This site asks a binder to do several things at once. Much of it is greasy helix, which rewards snug nonpolar contact, but acidic, basic and hydrogen-bonding groups are set among the greasy ones, and glycine-rich loop offers exposed backbone in place of side chains. A binder has to fill the nonpolar parts without stranding the polar ones. The target was a DUF7673 domain-containing protein from Gammaproteobacteria, and the binder was an antibody Fv. Every structure here was modelled, and every gain, loss or tie was a computed estimate, not a measurement.

Target: MEIIINHRELAASTCIPESMKETLAVALQYCLKVAVSQDTSGARVVAQGLLSAYNGQRFQFNVSDLALLDAVLCENLLDVFRLRHLGREPHMLILNGGAVFEHLALVWGLEGQRGES

Starting Fv, VH then VL: VH: DVQLQESGPSLVKPSQTLSLTCSVTGDSGDAYPISWIRKFPGNRLEYMGYVLYDGSTRYNPSLKSRISITRDTSKNQYYLDLNSVTTEDTATYYCANAMPVYWGQGTLVTVSA VL: DIVLTQSPATLSVTPGNSVSLSCRASQSVVFFLHWYQQKSHESPRLLIKYADELVSGIPSRFSGSGSGTDFTLSINSVETEDFGMYFCQQLTNGIPTFGGGTKLEIK

Structure prediction before any mutation:
């Protein structure tokens, strides 16, 4: 199974500074690989962060959960959040990205934390 | 490691409600979405549905008028109710996590007069 | 919904020989396909996740390949403990579905 960066779409993303394109795309790819391949509490937190960056109306993220991640996972997830700050929808940067994110929603079942604490 | 155990009656009469409990123990105690899957006598597997963290559910459309999956997070228990059962609902019922990596042992439920 | 068609329905093999089991999807599942083994009176056991990732603890004689609509589970040098049912499952979106299974039996 391969999570593949959509290099054509990345190149076309004028909202992302050129110096950041590779770093942010690789961080996104790394987080997706973790969320898809691992069954750990860190992978769950990363999946929720990914899904909130994908669709904030459907998925919410508790920022204090960043403390549950090791430094590498945390830094990469923060870079994914930077994509949203810059205005780029993360699923656009991954081949079959919509399918990948909807798969995460299915297997982690993280939809619906809105209104529940 | 996560462990799942199904419990409930092994015999249910037609037109009644089949009610099962999945008890979850192990590492998280919370939070994993729980799925119900059943295996018919001919070895056909059917994914019945699952429950999310907030108690909301997704059901197999073939069952959605008859199925209810609920939870009690304080007990880490998940419940399956299947209404108006017929002999065609005779199956082994499993609970599992949403990916499923961990499966319960399964419980055979026979629907018979 | 996505239909998974497994073939053959039954596969007879002499231990020591190698086999391949097929799973075909009615529409693309990308790589969101898992393979399970189920022996009599046991719960299903996950063998391969995401088409080709061997699950920890599963013997290396098992492998998976494919993407999109055509998937293969391969068993090199079948052992007597490998006999049983094999199911594929897709997890693309919506409600997951299972294939009808392949029975692997001793020849």
């Amino acid at each position: 199974m391969e999570i593949i960066i959509n290099h054509r779409e990345l190149a076309a993303s004028t909202c992302i500074p050129e110096s950041m394109k590779e770093t942010l795309a690789v961080a996104l790819q790394y987080c997706l690989k973790v969320a898809v391949s691992q069954d750990t509490s860190g992978a769950r937190v990363v999946a929720q962060g990914l899904l909130s960056a994908y669709n904030g109306q459907r998925f919410q993220f508790n920022v204090s959960d960043l403390a549950l991640l090791d430094a590498v996972l945390c830094e990469n997830l923060l870079d994914v959040f930077r994509l949203r700050h810059l205005g780029r929808e993360p699923h656009m940067l991954i081949l079959n990205g919509g399918a990948v994110f909807e798969h995460l929603a299915l297997v982690w079942g993280l939809e619906g934390q809105r209104g529940e604490s | 490691d996560v462990q799942l155990q199904e419990s409930g009656p092994s015999l249910v009469k037609p037109s009644q409600t089949l009610s099962l409990t999945c008890s979850v123990t192990g590492d998280s105690g919370d939070a994993y979405p729980i799925s119900w899957i059943r295996k018919f006598p001919g070895n056909r597997l059917e994914y019945m549905g699952y429950v999310l963290y907030d108690g909301s559910t997704r059901y197999n459309p073939s069952l959605k008028s008859r199925i209810s999956i609920t939870r009690d997070t304080s007990k880490n228990q998940y419940y399956l109710d299947l209404n108006s059962v017929t002999t065609e609902d005779t199956a082994t019922y499993y609970c599992a996590n949403a990916m499923p990596v961990y499966w319960g042992q399964g419980t055979l439920v026979t629907v018979s007069a | 919904d996505i239909v998974l068609t497994q073939s053959p329905a039954t596969l007879s093999v002499t231990p020591g020989n190698s086999v391949s089991l097929s799973c075909r999807a009615s529409q693309s599942v990308v790589f969101f396909l898992h393979w399970y083994q189920q022996k009599s009176h046991e719960s299903p056991r996950l063998l391969i996740k995401y088409a080709d990732e061997l699950v920890s603890g599963i013997p290396s004689r098992f492998s998976g390949s494919g993407s999109g609509t055509d998937f293969t589970l391969s068993i090199n040098s079948v052992e007597t403990e490998d006999f049983g049912m094999y199911f594929c499952q897709q997890l693309t979106n919506g409600i997951p579905t299972f294939g009808g299974g392949t029975k692997l039996e001793i020849k």

Numbering is sequential along each chain, so it will not match the usual antibody schemes. On the target, the helical part of the site included V36, V100, H103, L106 and W108, and the loops included M1, E2 and the stretch from G109 to Q113. In the starting model VH covered W108 and that stretch, while VL sat over M1, V36 and H103. Each design below was compared with the running best, called the incumbent.

The first design carried two VL mutations, F31->L and Y50->A. F31 lay against target M1 and E2. Y50 touched M1, V36 and H103, with side-chain hydrogen bonds to H103 and the V36 backbone. There is reason to expect that the pair makes binding to the target much weaker, and the incumbent stayed. The model gave no reliable placement for either new residue. Both mutations removed an aromatic ring, which may have cost contact area, but the two effects cannot be separated.

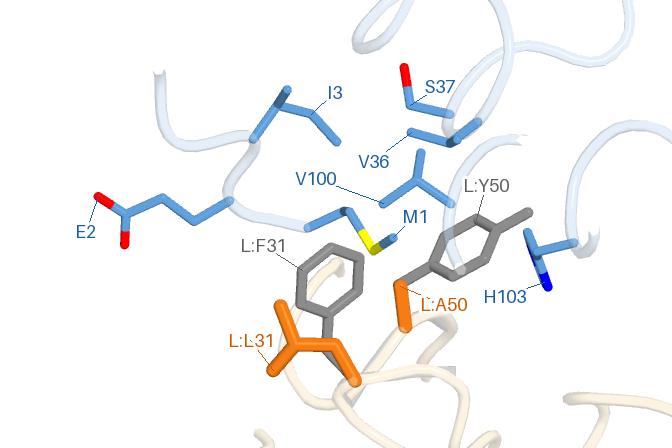
VL Y50->A and F31->L, with the old side chains in gray, the new ones in orange and target residues including M1, V36 and H103 in blue. The close-ups each come from a single predicted structure, whose polar contacts are dashed; the text counts only contacts that most of the models share.

The next design changed VH P33->G. P33 rested against target W108 and G109. Logged VH P33->G. Predicted affinity for the target: maintained, with no change of incumbent. G33 made no lasting contact of its own, and L52 and A98 lost their contacts with E111 and V107, while Y53 reached R44. The proline's small contact was probably not essential.

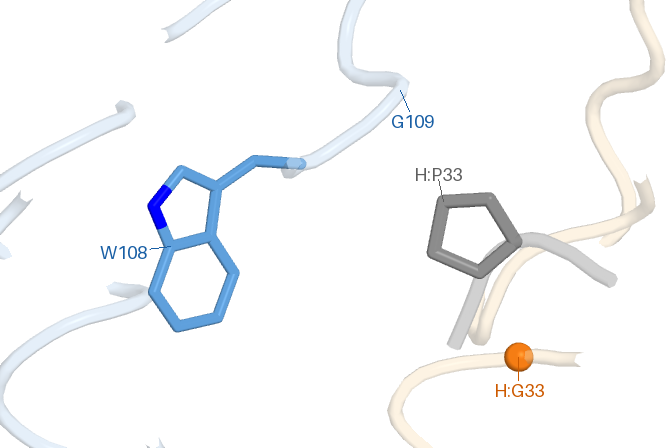
VH P33->G beside target W108 and G109.

Three mutations came together next: VH Y53->L, VH D54->S and VL T92->F. Y53 touched target L110, D54 touched G112, and T92 only grazed A99, E102, H103 and L106. Put simply, the trio is predicted to make this binder stick to the target far less tightly, so it was dropped. No trustworthy contacts were modelled for the new residues, and this design alone could not say which mutation was responsible.

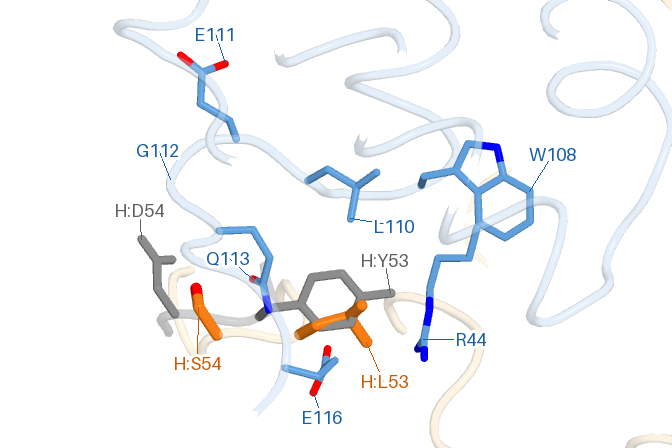
VH Y53->L and D54->S near target residues including R44, L110, E111 and G112.

VH A98->N followed. A98 made a small nonpolar contact with target V107. [VH A98->N] predicted binding outlook: likely neutral, and the incumbent was kept. The N98 side chain hydrogen-bonded to the backbone of L106 and V107, but Y50 moved from L106 to G109, L52 lost E111 and Y53 lost L110. The new polar contacts probably offset the lost packing.

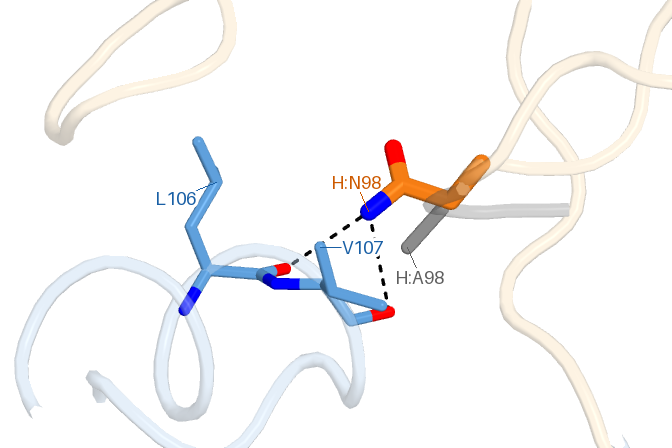
VH A98->N beside target L106 and V107.

The next design combined VH Y102->L, VL F31->H and VL L91->Y. Y102 came only marginally close to target D39, F31 covered M1 and E2, and the L91 backbone hydrogen-bonded to H103. For this variant, the interface with the target is predicted to bind much worse, and the incumbent held. The new residues had no dependable placement, so the contacts do not show which change did the harm.

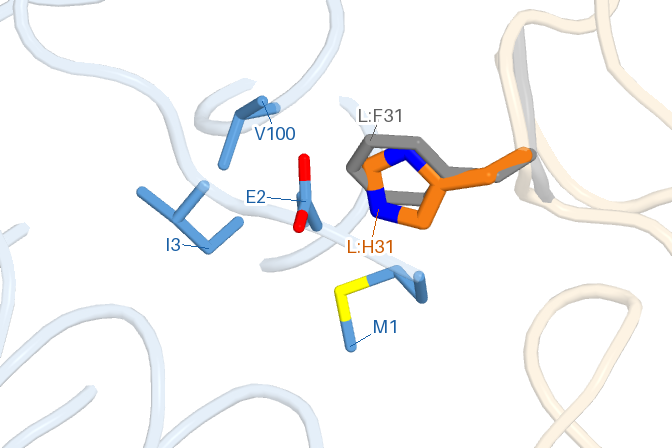
VL F31->H, laid onto the earlier design's pose, near target M1, E2, I3 and V100.

VH A98->P was then paired with VL P96->Y. A98 touched target V107, and P96 sat against L106. It seems that the variant would bind the target far less strongly than the incumbent, which stayed in place. Neither new residue could be placed with confidence. Both mutations added bulk close to the helix, which may have been hard to fit, though either could have been the cause.

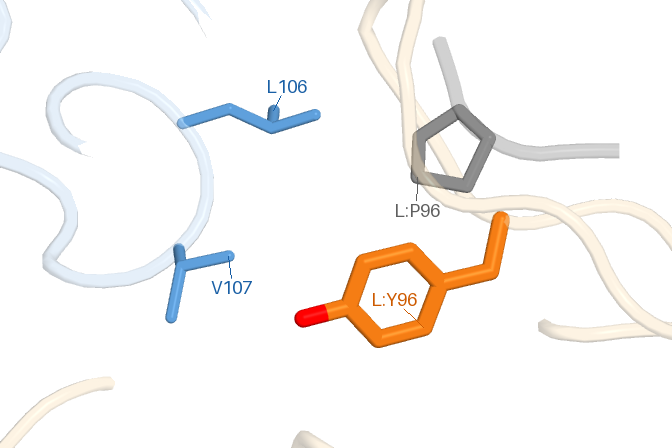
VL P96->Y near target L106 and V107.

Two VL mutations came next, F32->Y and D52->M. F32 sat among target A99, V100 and H103, and the D52 side chain hydrogen-bonded to the M1 backbone. There is reason to expect that the pair makes binding to the target much weaker, and it was not carried forward. No reliable contacts were modelled. Methionine cannot replace the carboxylate's hydrogen bond, which may have contributed, but the added hydroxyl at position 32 was not tested separately.

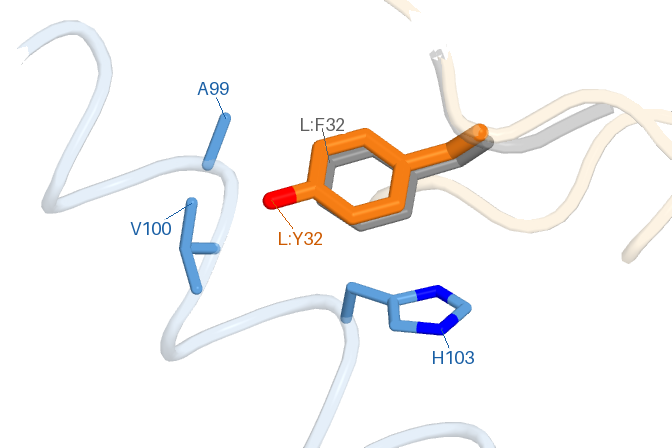
VL F32->Y, laid onto the earlier design's pose, near target A99, V100 and H103.

VL F31->Y and F32->L were tried together. F31 covered target M1 and E2, while F32 met A99, V100 and H103. Logged VL F31->Y with F32->L. Predicted affinity for the target: worsened by a wide margin, leaving the incumbent unchanged. Again neither residue was placed reliably. Leucine lacks the flat ring of phenylalanine, a possible reason, but the neighboring mutation clouds it.

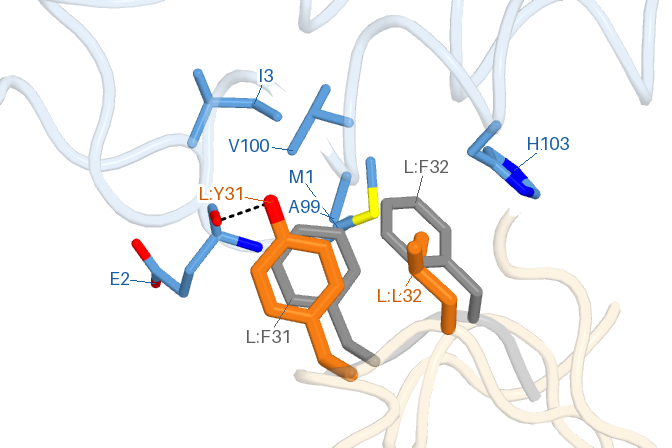
VL F31->Y and F32->L near target M1, E2, I3, A99, V100 and H103.

VH P33 was then mutated to Y, from the same contact with target W108 and G109. Put simply, P33->Y is predicted to make this binder stick to the target just as before, and the incumbent was retained. The Y33 side chain hydrogen-bonded to the V107 backbone and touched V107, W108 and G109. In exchange, Y50 lost L106, L52 lost E111 and A98 lost V107. The larger aromatic residue probably gained locally about what its neighbors gave up.

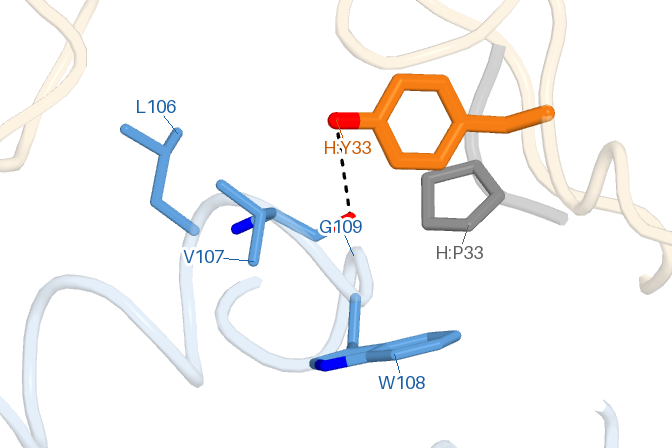
VH P33->Y near target L106, V107, W108 and G109.

VL G94->Y was tested alone. G94 made only a faint contact with target L106. [VL G94->Y] predicted binding outlook: likely negative, and the incumbent stayed. Y94 touched L106 just as faintly, while VH Y53 gained contact with R44. A large side chain that found no firm partner may have been a burden here.

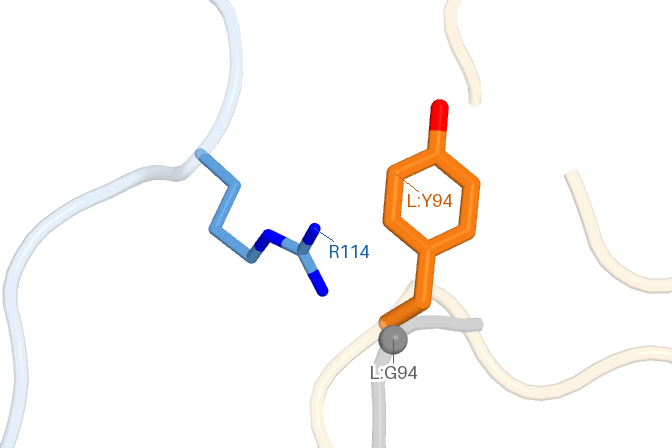
VL G94->Y, with target R114 drawn nearby.

The next trio was VH N97->Y, VL F32->L and VL E53->Y. N97 had no steady contact with the target, F32 sat against A99, V100 and H103, and E53 brushed M1. For this variant, the interface with the target is predicted to bind far worse, so the incumbent stood. The new residues lacked dependable positions, and the contacts do not settle which mutation mattered most.

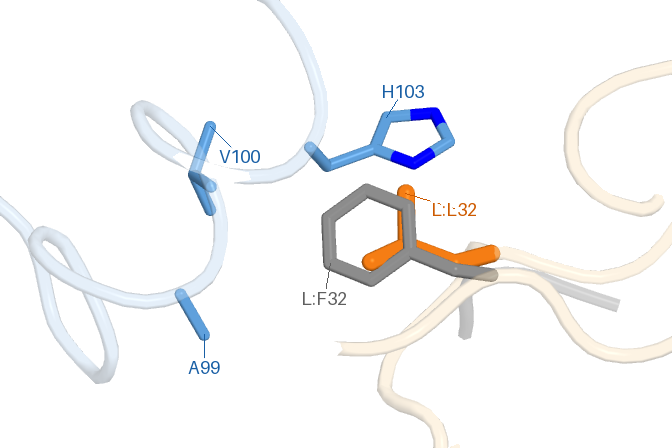
VL F32->L near target A99, V100 and H103.

VH Y53->L and D54->S returned, this time without a VL mutation. As before, Y53 touched target L110 and D54 touched G112. It seems that this variant would bind the target more strongly than the incumbent, and it became the new one. L53 contacted G109 and formed a backbone-to-backbone hydrogen bond with it. S54 touched G112, used its side chain to hydrogen-bond the E111 backbone, and hydrogen-bonded Q113 through its own backbone. Removing a negative charge close to E111 probably helped. The comparison also points to VL T92->F as what spoiled the earlier trio.

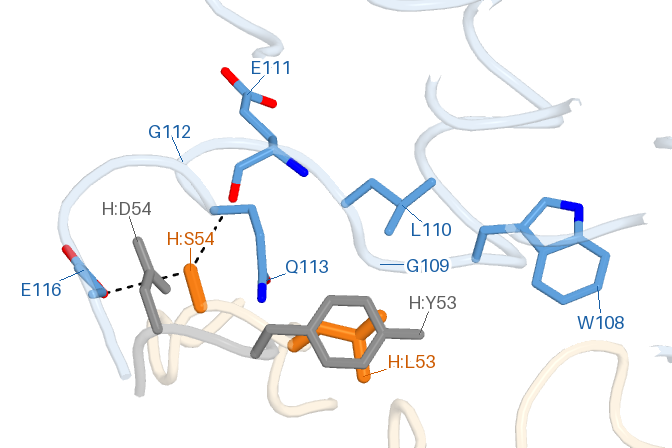
VH Y53->L and D54->S near target residues including G109, E111, G112 and Q113.

On that new incumbent, VH L53->I, VH S54->T and VL F32->R were combined. L53 and S54 held the G109 to Q113 contacts just described, and F32 still met target A99, V100 and H103. There is reason to expect that the trio makes binding to the target much weaker, and it was set aside. None of the new residues was placed reliably. Putting a charge among nonpolar neighbors at VL 32 is a likely problem, though the VH mutations may have contributed.

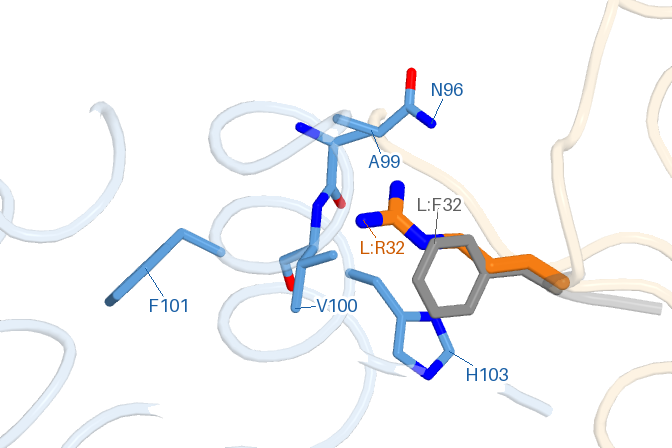
VL F32->R, laid onto the earlier design's pose, near target N96, A99, V100, F101 and H103.

VH Y102->L then came with VL Y50->K. Y102 was only marginally near target D39, while Y50 touched M1, V36 and H103 and hydrogen-bonded to H103 and the V36 backbone. Logged VH Y102->L with VL Y50->K. Predicted affinity for the target: worsened, with no change of incumbent. K50 kept M1 and V36 but lost H103 and both hydrogen bonds, and L102 found no steady partner. P33, L53 and F32 also lost contacts, and M99 gained L106. The lost hydrogen bonds may explain part of the drop.

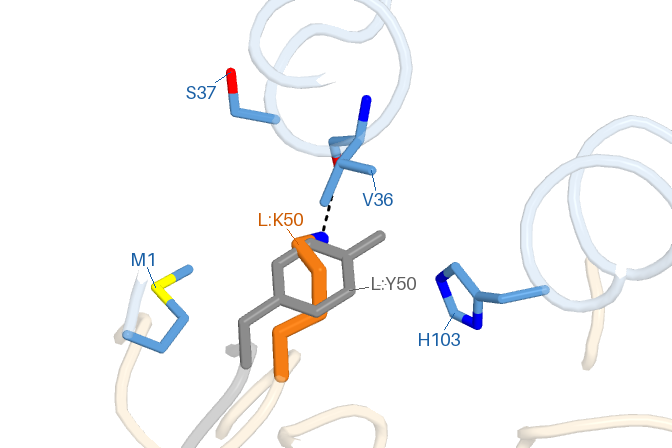
VL Y50->K near target M1, V36, S37 and H103.

The next design joined VH M99->R, VL Y50->N and VL G94->P. M99 touched target V107, Y50 had its contacts with M1, V36 and H103, and G94 merely skimmed L106. Put simply, the trio is predicted to make this binder stick to the target more tightly, and it became the incumbent. R99 formed a salt bridge with D39, hydrogen-bonded through its side chain to the backbone of A35, V36 and Q38, and touched V107 and W108. N50 kept the V36 backbone hydrogen bond, and P94 gained little. VL K49 also bridged to D39, and E53 hydrogen-bonded to S37. Pairing a positive charge with D39 is the likeliest source of the gain, but the three mutations were not separated.

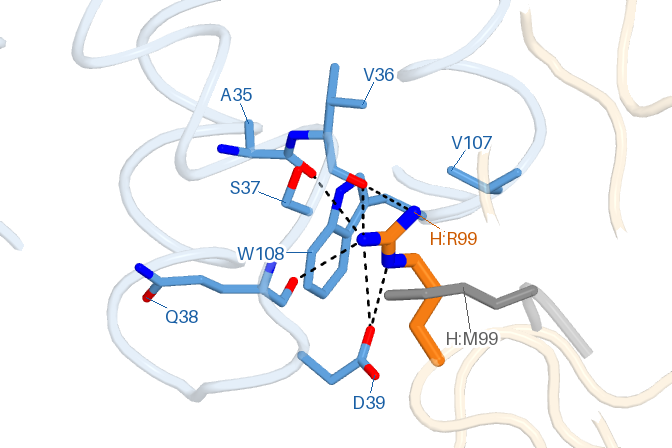
VH M99->R, with the old binder laid onto the new pose, near target residues including A35, V36, Q38, D39 and W108.

VH P33 was mutated once more, now to K. P33 lightly touched target L106, V107, W108 and G109. [VH P33->K] predicted binding outlook: likely strongly negative, and the incumbent remained. The K33 side chain hydrogen-bonded to the L106 backbone, but R99 lost W108, L53 lost Q113 and VL P96 lost L106. VH Y32 and VL L91 picked up some contacts. A second positive charge close to R99 may have disturbed this patch.

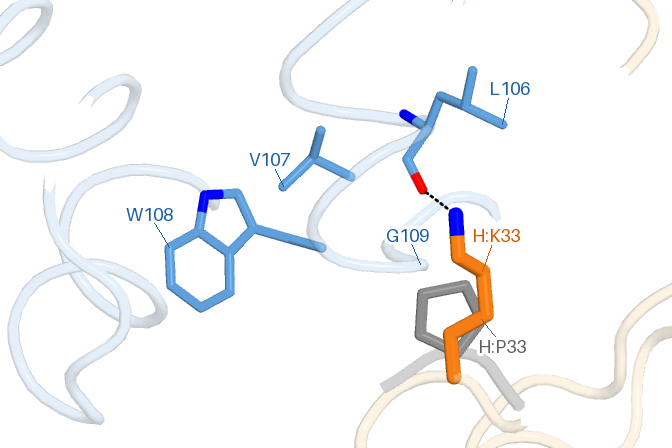
VH P33->K near target L106, V107, W108 and G109.

VH D30->M and VL N50->E were tried as a pair. D30 formed a salt bridge with target R44, and the N50 side chain hydrogen-bonded to the V36 backbone. For this variant, the interface with the target is predicted to bind no differently, so the incumbent stayed. M30 moved onto S41, E50 rested against V36, and VL E53 lost S37. The A31 backbone hydrogen-bonded to R44, and L53 touched it too, which may have made up for the lost salt bridge.

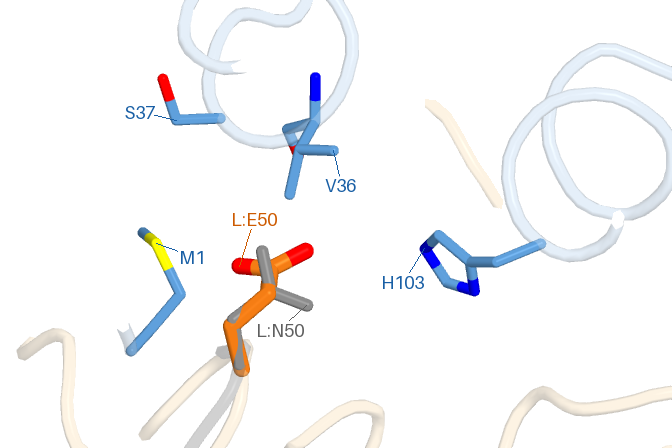
VL N50->E near target M1, V36, S37 and H103.

VH T57->A was made alone. T57 had no steady contact with the target. It seems that the variant would bind the target more strongly than the incumbent, and it replaced it. A57 made no steady contact either. The one listed change was renewed contact between L53 and G109, which is too little to explain the result.

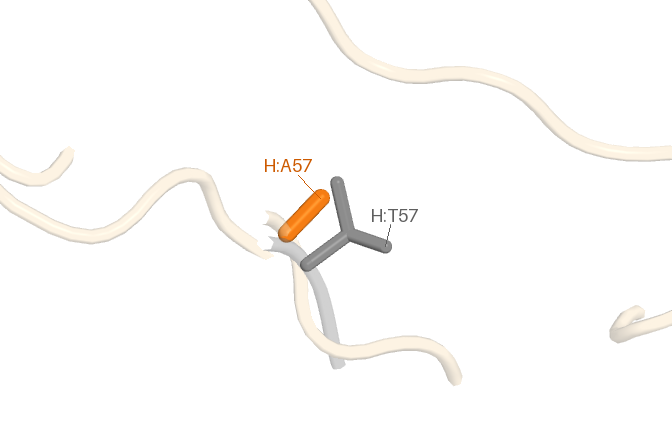
VH T57->A, with no target residue close enough to be drawn.

That last design was the overall best, predicted to bind far better than the starting Fv. It carried VH Y53->L, D54->S, T57->A and M99->R, with VL Y50->N and G94->P.

Final Fv, VH then VL: VH: DVQLQESGPSLVKPSQTLSLTCSVTGDSGDAYPISWIRKFPGNRLEYMGYVLLSGSARYNPSLKSRISITRDTSKNQYYLDLNSVTTEDTATYYCANARPVYWGQGTLVTVSA VL: DIVLTQSPATLSVTPGNSVSLSCRASQSVVFFLHWYQQKSHESPRLLIKNADELVSGIPSRFSGSGSGTDFTLSINSVETEDFGMYFCQQLTNPIPTFGGGTKLEIK

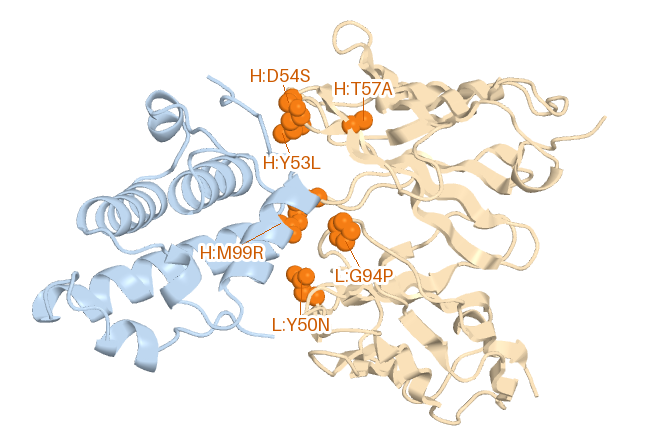
The whole final complex, with the target in pale blue, the binder in pale orange and the side chains that differ from the start as orange spheres.

Taken together, the predictions favor a binder that meets this target's charges and exposed backbone without crowding the helix. At VH 99 they favor arginine, which can reach target D39 and the backbone around V36, though its gain was never isolated from two VL mutations. At VH 53 and 54, leucine and serine suit the G109 to Q113 loop, and an acidic residue next to E111 is best avoided. VH 33 accepts glycine, proline or tyrosine, but not lysine. VH 98 tolerates asparagine as well as alanine, while proline was seen only in a failing pair. Alanine at VH 57 is favored for reasons the contacts do not show.

On VL, phenylalanine at 31 and 32 looks worth keeping over M1 and E2 and against V100 and H103. Every design that replaced either one was predicted to be far worse, though always alongside other mutations. At VL 50, asparagine sat in the best design and glutamate came out even in a pair, while alanine and lysine appeared only in losing pairs. VL 92 should not take a bulky phenylalanine, and VL 94 should not take tyrosine, although proline was accepted there as part of a winning trio. K49, D52 and E53 are worth preserving for their polar contacts with S37 and M1, but this rests mostly on the modelled contacts, since K49 was never varied and the other two changed only in combination.